# Edits to a minibinder against a Bacteroidota Aha1-like domain

The target surface covered by the binder comprised helical segments bearing both hydrophobic and charged side chains, an adjoining aromatic loop, and a strand leading into a loop rich in small and acidic residues. It belonged to the Activator of Hsp90 ATPase homologue 1/2-like C-terminal domain-containing protein from Bacteroidota.

Target sequence: MGNSILQKQPIIIEEVFNTSVSTVWKAITDKDEMKIWYFDLDEFKAEKGFKFQFSGGASPEEQYLHLCEVTDVIPEKELIYSWSYDGYPGKSFVMFDLSEQGNNTLLKLTHSGLETFPQENPAFSAHNFQLGWNEIIHNSLKKFLKQ

Starting design, a helical minibinder of 94 residues: MSKIEKIIEEFKEDFGEDGKEALEEFVKYAKENEFKDDFDFWRAFSKFMKKYAEEHGIVDEILHGMLAIGHFSAGKKMLKKLFEEVEKLKEEKQ

The predicted pose of the binder on its target:
């Protein structure tokens, strides 16, 4: 009866930022801004079909090459990219949805398809993804946007 | 507050309060050891934190912080800044 037996639920994280949709959109699509709070990418374009990659992991010895491709873009509303790992089976999707709430912006992050990764490897557990996304959205992005 | 203390406080969001103590112990270790470069420093950091986590039963807190450092530009920059500040203290010792 372990929590790892049936993990089909996507990760869903919501945060409200006291700033405009345009500002949040720039933060998640401009490589120079993402370099500060997110990933350090050589290039990023919010265009369907754009491929990017980066390495990440808990230690220098446990680095994983992420392979990503932008699949959907609605400017200032939605950004979706696929997310897989070089040398491992599985494919997931990360979705950012932005909504105006008066002068504020609601950001919703959804990471689906995590169950397709090798579940015997603790690095690919939903728990690890949840920990990382909580830090990124609730701390790093929030600090970058000055709350 | 010293520059090193400010860096440790910024990592507290990644490592939690128990993880902050681990970071302070790592800084003591780092002051007494030599590192070839910032990559060597990161390797030593990772090894130290994993051992500390196992010994103190705080694996989730430490894993959270190590994932943040290993994936994010902000975390990597802060670890490199920590390396530089520790090296400055060693150079000031005459």
């Amino acid at each position: 009866m372990g929590n790892s037996i049936l993990q089909k639920q996507p990760i869903i994280i919501e945060e409200v930022f006291n700033t405009s949709v345009s500002t949040v959109w720039k933060a998640i699509t401009d490589k120079d801004e993402m370099k500060i709070w997110y990933f350090d990418l050589d290039e990023f374009k919010a265009e369907k079909g754009f491929k990017f990659q980066f390495s990440g992991g808990a230690s220098p010895e446990e680095q994983y090459l992420h392979l990503c491709e932008v699949t959907d873009v609605i400017p200032e509303k939605e950004l979706i990219y696929s997310w897989s790992y070089d040398g491992y089976p599985g494919k997931s999707f990360v979705m950012f949805d932005l909504s105006e709430q008066g002068n504020n912006t609601l950001l919703k992050l959804t990471h689906s398809g995590l169950e397709t990764f090798p579940q015997e490897n603790p690095a690919f557990s939903a728990h690890n993804f949840q920990l990382g996304w909580n830090e990124i959205i609730h701390n790093s992005l929030k600090k970058f946007l000055k709350q | 507050m010293s520059k090193i203390e400010k860096i440790i406080e910024e990592f507290k969001e990644d490592f939690g309060e128990d993880g902050k103590e681990a970071l302070e112990e790592f800084v003591k270790y780092a002051k007494e050891n030599e590192f070839k470069d910032d990559f060597d420093f990161w390797r030593a950091f990772s090894k130290f934190m994993k051992k500390y986590a196992e010994e103190h039963g705080i694996v989730d807190e430490i894993l959270h912080g190590m994932l943040a450092i290993g994936h994010f530009s902000a975390g990597k920059k802060m670890l490199k800044k920590l390396f530089e500040e520790v090296e400055k203290l060693k150079e000031e010792k005459q």

All binding outcomes were judged from predicted interfaces, so structures and outcomes alike were computed rather than measured. At each step, a script made one edit to the best design so far, termed the baseline, and the variant was compared with it. The starting design could not be placed reliably on the target, so its contacts were unknown.

## The binder's loop at position 72 and helices 1, 3 and 5

In step 1, predicted affinity for the target after F72Y was essentially unchanged. The new tyrosine, in the loop between binder helices 4 and 5, hydrogen-bonded to target Glu135 and lay against Glu135, Ile136 and Ser140. These contacts brought no clear advantage over phenylalanine, and the edit was not kept.

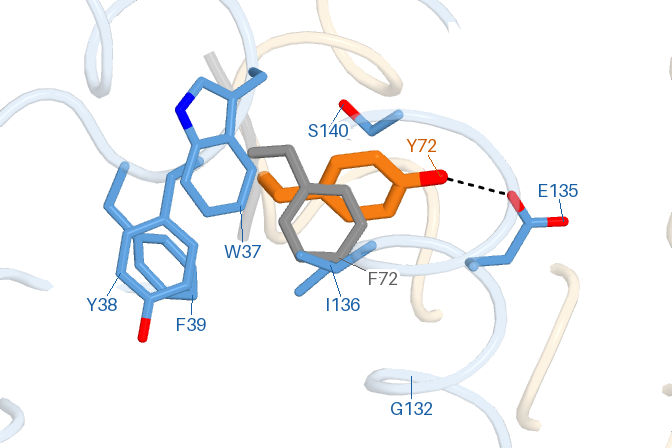
F72Y, with the old side chain in gray, the new one in orange, and target residues including Tyr38, Glu135, Ile136 and Ser140 in blue. Here and below, any dashes link polar atoms that lie close in one sampled model; the text goes by what most predictions agree on, which may be fewer bonds.

When edited by W42L in step 2, the binder was predicted to bind less strongly. Neither version had a dependable placement. Leucine offers less surface than tryptophan, so helix 3 may have lost useful packing, and Trp42 was retained.

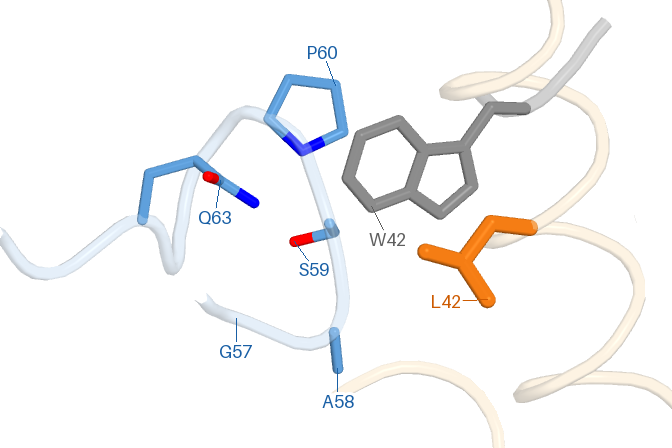
W42L beside target Gly57, Ala58, Ser59, Pro60 and Gln63.

Variant E10M, in step 3, behaved in the models as a binder equivalent to the baseline. Exchanging an acidic side chain for a nonpolar one in helix 1 left the binding mode unresolved, and the edit was set aside.

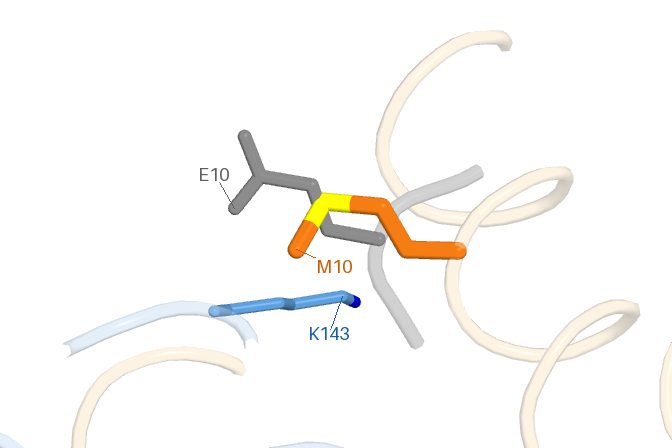
E10M shown with target Lys143.

With F72K in step 4, the modelled binder appeared to bind less tightly. No reliable contacts were available, but the contrast with tyrosine suggested that this loop position accepted a flexible, charged side chain less readily than an aromatic ring.

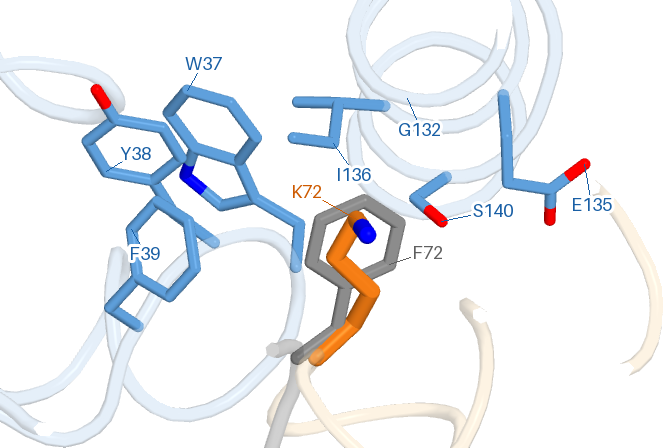
F72K among target residues including Tyr38, Phe39, Glu135 and Ile136.

Swapping in A74K at step 5 left an equally good binder, as far as the prediction could tell. A long, cationic side chain near the start of helix 5 did not settle the binder's position on the target, and Ala74 stayed.

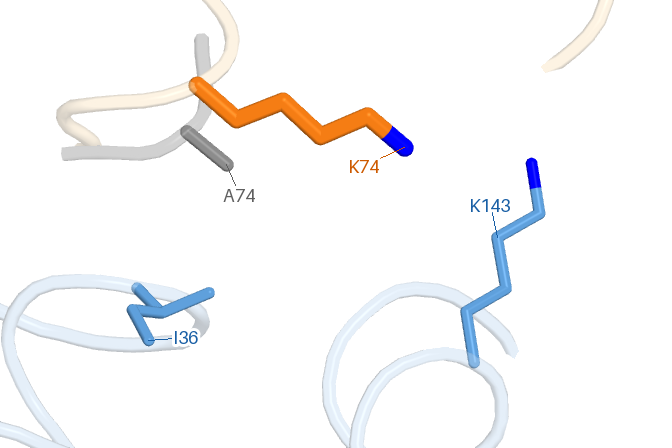
A74K shown with target Ile136 and Lys143.

In the computed complex of step 6, the K77L variant bound about as favorably as the baseline. Leu77, in binder helix 5, made no persistent contact with the target, which probably explained why the added hydrophobic surface earned nothing. It was not carried forward.

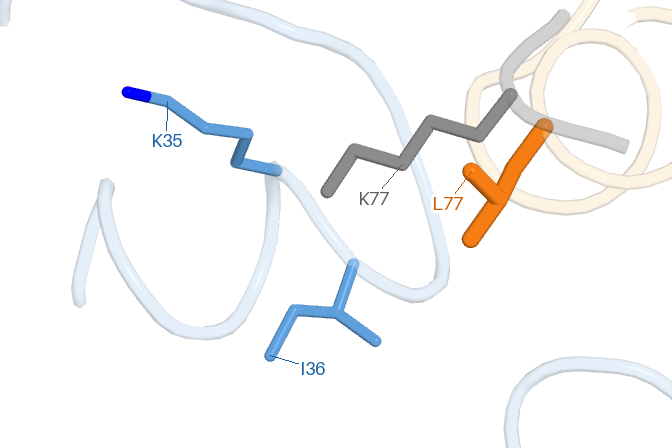
K77L shown with target Lys35 and Ile36.

Predicted affinity after F72D, in step 7, was reduced. The variant's orientation on the target was uncertain. Since charges of both signs had now fared worse at binder position 72, the loss of hydrophobic character seemed a likelier cause than any particular repulsion.

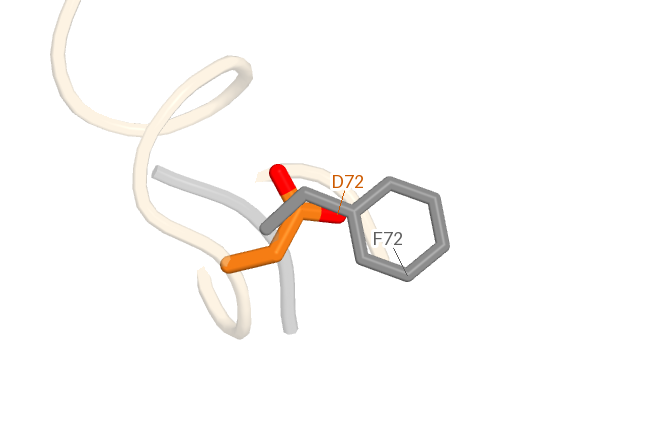
F72D, with the old binder laid onto the new pose and no target residue near enough to draw.

Edited by K50E in step 8, the binder was expected to bind less strongly. Reversing this charge on helix 3 could have been unfavorable near an acidic part of the target, although neither complex was defined well enough to show it.

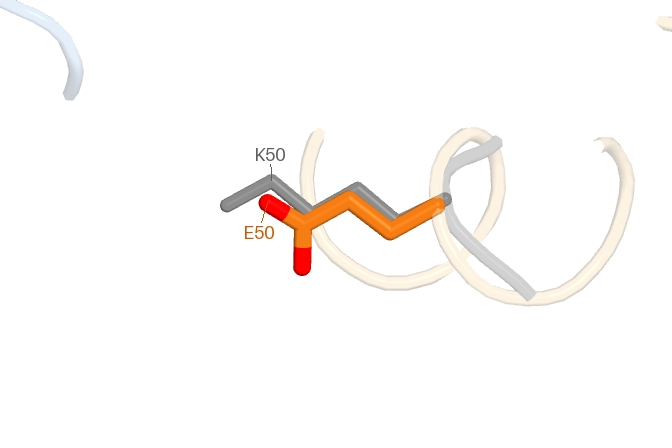
K50E, with the old binder superposed on the new pose and no target residue within drawing range.

Variant R43P behaved as a compromised binder in the predictions of step 9. Contacts again could not be assigned. Proline removed a positive charge and a backbone hydrogen-bond donor from helix 3, and either loss might have mattered. The starting design remained the baseline.

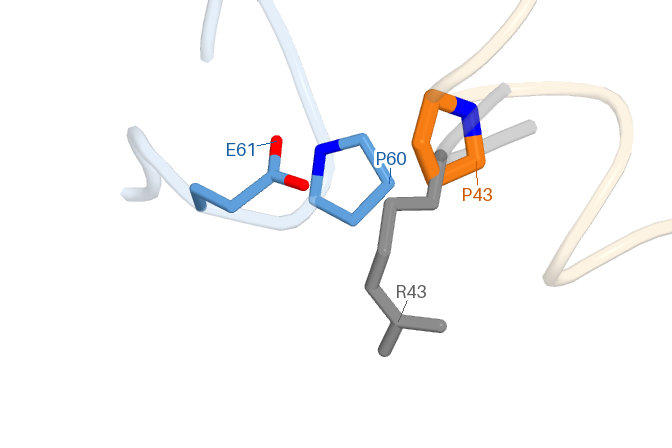
R43P beside target Pro60 and Glu61.

## Binder helix 4 and the adjoining loop

With H64E in step 10, the binder appeared to bind the modelled target more tightly. The complex now had a well-defined arrangement, in which Glu64 of binder helix 4 rested against target Leu131. Its carboxylate also lay near the like charge of target Glu135, so the local contacts did not readily explain the gain. The edit may have acted on the helix or on its overall placement. The H64E variant became the baseline.

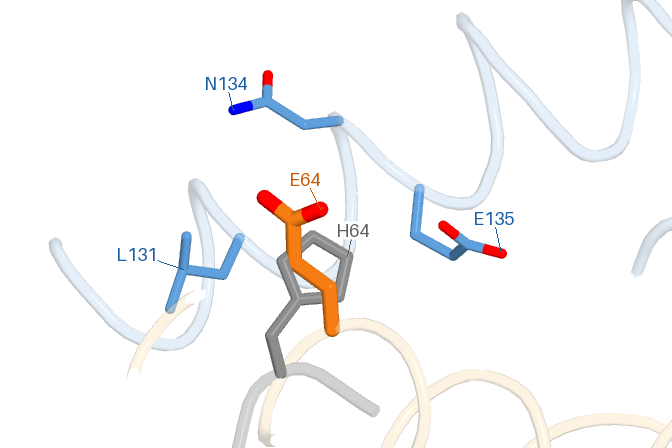
H64E beside target Leu131, Asn134 and Glu135.

Swapping in M66Y at step 11 left a far weaker predicted binder. Met66 of helix 4 had lain against target Ala58, whereas the tyrosine variant lost its defined placement altogether. A rigid, bulky ring may not have fitted where the flexible methionine did.

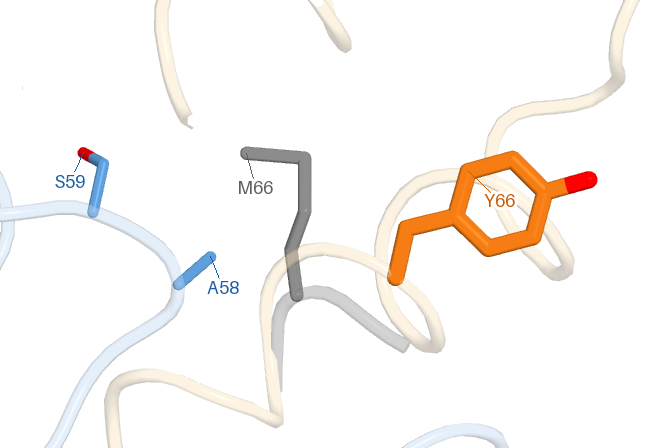
M66Y, with the variant laid onto the earlier design's pose beside target Ala58 and Ser59.

In the models of step 12, the G70T variant bound far less favorably than the baseline. Binder Gly70, late in helix 4, had formed a main-chain hydrogen bond with the backbone of target Gly57, and with threonine no trustworthy arrangement remained. Such a close approach of two backbones probably left no room for a branched side chain.

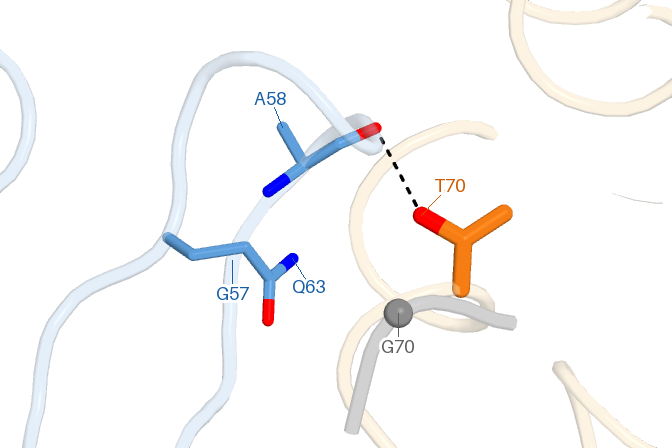
G70T beside target Gly57, Ala58 and Gln63.

In step 13, predicted affinity after F72Y, now made alongside Glu64, was sharply reduced. Binder Phe72 had nestled against target Tyr38 and Ile136, but the tyrosine variant could not be positioned with confidence. Its hydroxyl may have been hard to accommodate in this binding mode. The same edit had been neutral in step 1, perhaps because that baseline had no settled interface to disrupt.

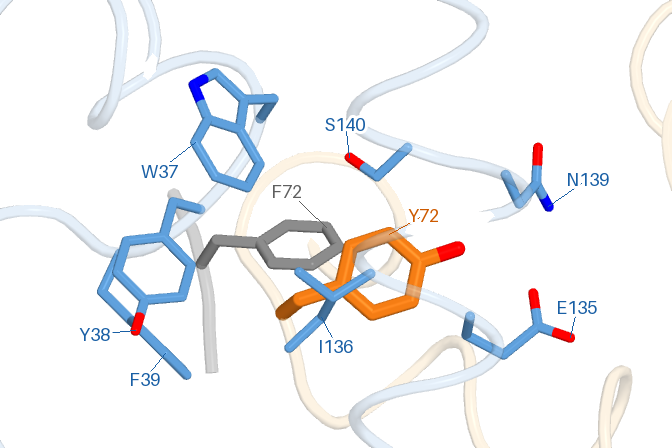
F72Y among target residues including Tyr38, Phe39, Ile136 and Ser140.

When edited by E64N in step 14, the binder was computed to bind less strongly. Asn64 kept the contact with target Leu131, gained a hydrogen bond to His127 and removed the like-charge pairing with Glu135. These seemingly helpful changes did not account for the result, and Glu64 was retained.

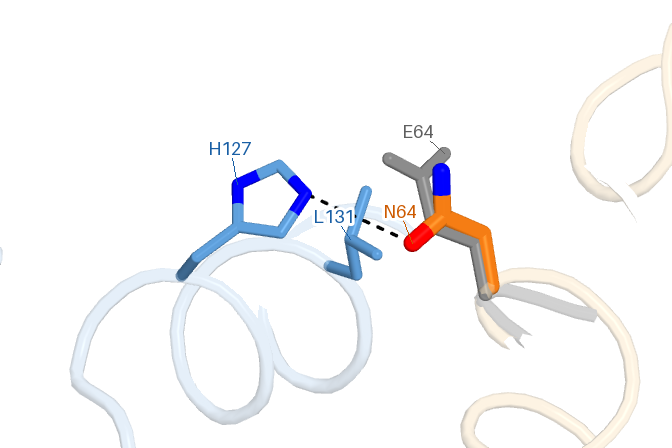
E64N, with the old binder laid onto the new pose beside target His127 and Leu131.

Variant M66V, in step 15, was modelled as a poorer binder. Valine still touched target Ala58, but binder Leu67 no longer did. In helix 1, Asp14 gained a backbone hydrogen bond to target Asn139 and a salt bridge with Lys143, while binder Phe15 replaced it against target Glu135. These gains evidently did not compensate. Together with M66Y, the result suggested that a flexible, unbranched side chain suited position 66, and methionine stayed.

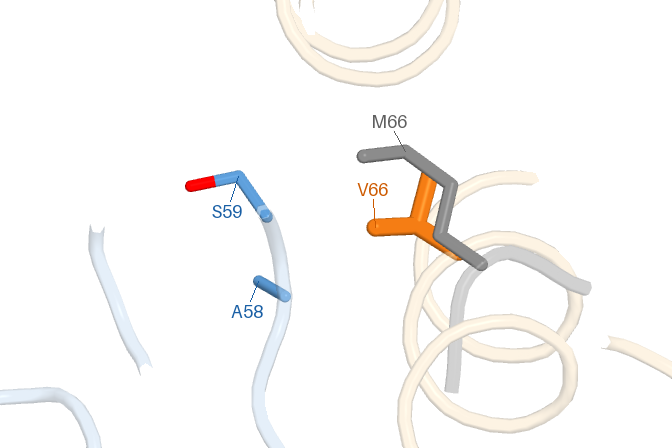
M66V beside target Ala58 and Ser59.

## The junction of the loop and binder helix 5

With A74P in step 16, the binder appeared to bind much more tightly in the prediction. Ala74 had only grazed target Ile36, whereas Pro74 sat against Trp37. Elsewhere, binder Asp14 gained a salt bridge with target Lys143, binder Phe15 met target Glu135, and binder Ser46 met target Ser59. Proline is well tolerated in the first turn of a helix, and here it may have stiffened the junction while offering its ring to the tryptophan, neither of which lysine could have done in step 5. The edit joined H64E in the baseline.

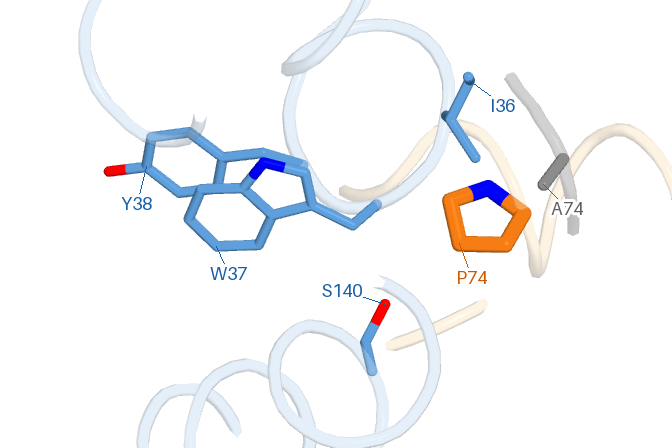
A74P beside target Ile36, Trp37, Tyr38 and Ser140.

Swapping in F72I at step 17 gave a stronger predicted binder. In this baseline, Phe72 had contacted target Tyr38, Phe39, Gly132 and Ile136. Isoleucine kept these contacts except for Gly132, and binder Ala68 newly reached target Glu135. A more compact hydrophobic side chain may have let helix 4 settle closer while still covering the nonpolar patch. F72I was carried forward.

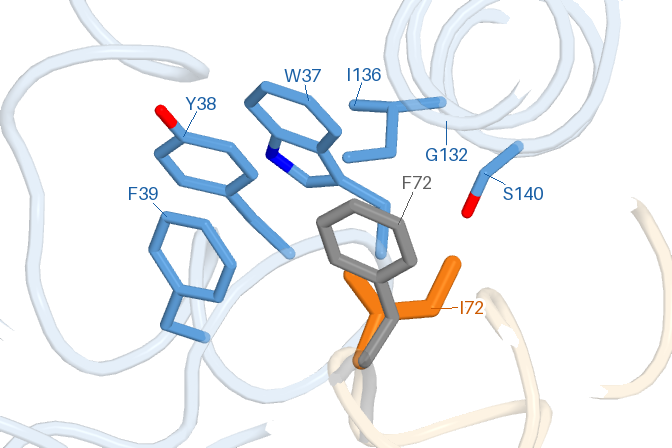
F72I among target residues including Tyr38, Phe39, Gly132 and Ile136.

In the computed complex of step 18, the S73N variant bound about as favorably as the baseline. At the start of helix 5, both residues touched target Lys35, hydrogen-bonded to its backbone, and made a main-chain hydrogen bond with target Tyr38. Asparagine also reached target Asp40, while binder Met66 lost contact with target Ala58. The preserved hydrogen bonds probably explained the similar outcome, and Ser73 was kept.

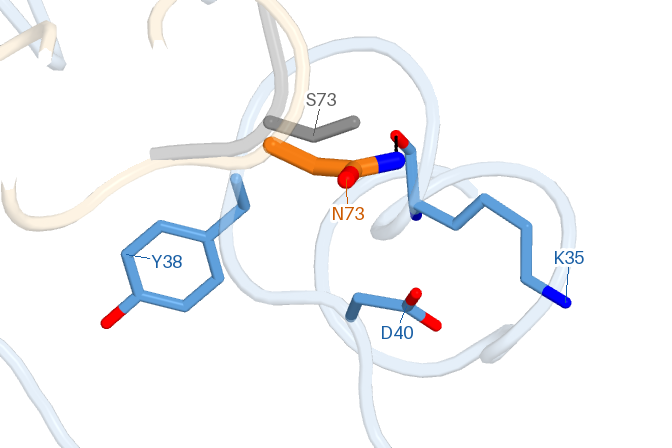
S73N beside target Lys35, Tyr38 and Asp40.

## The interface as a whole

The best design carried H64E, F72I and A74P. It was predicted to bind far better than the starting design, with a confidently modelled interface.

Final design: MSKIEKIIEEFKEDFGEDGKEALEEFVKYAKENEFKDDFDFWRAFSKFMKKYAEEHGIVDEILEGMLAIGHISPGKKMLKKLFEEVEKLKEEKQ

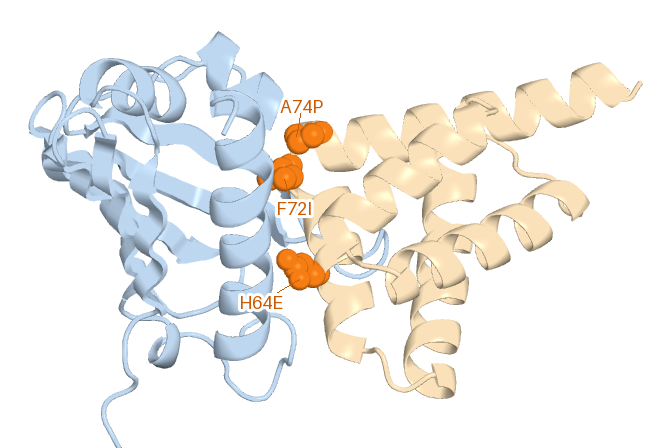
The final complex, with the target in pale blue, the binder in pale orange and the side chains that differ from the start as orange spheres.

At the target's hydrophobic patch, the predictions favored compact, nonpolar binder residues: isoleucine at position 72 against Tyr38, Phe39 and Ile136, and proline at position 74 against Ile36 and Trp37. Between them, either serine or asparagine served to hydrogen-bond with the target backbone. Along helix 4, they favored glycine at position 70 beside target Gly57, methionine at 66 against target Ala58, and glutamate over histidine or asparagine at 64, although its advantage so near target Glu135 remained unexplained. Binder Asp60, Leu63 and Leu67 covered target Leu131 but were never varied.

At the target's acidic loop, the predictions favored keeping a large aromatic residue and positive charges on helix 3. In the final complex, binder Trp42 lay against target Ser59, Pro60 and Gln63, while binder Arg43 and Lys50 formed salt bridges with target Glu61 and Glu62, respectively, offering a plausible reason for the earlier losses at those positions. The changes to avoid, on this computed evidence, were removing those helix 3 side chains, placing a charge at position 72 or a tyrosine there once Glu64 was present, and introducing bulky or branched residues at positions 66 and 70, where the binder approached the target's small loop residues.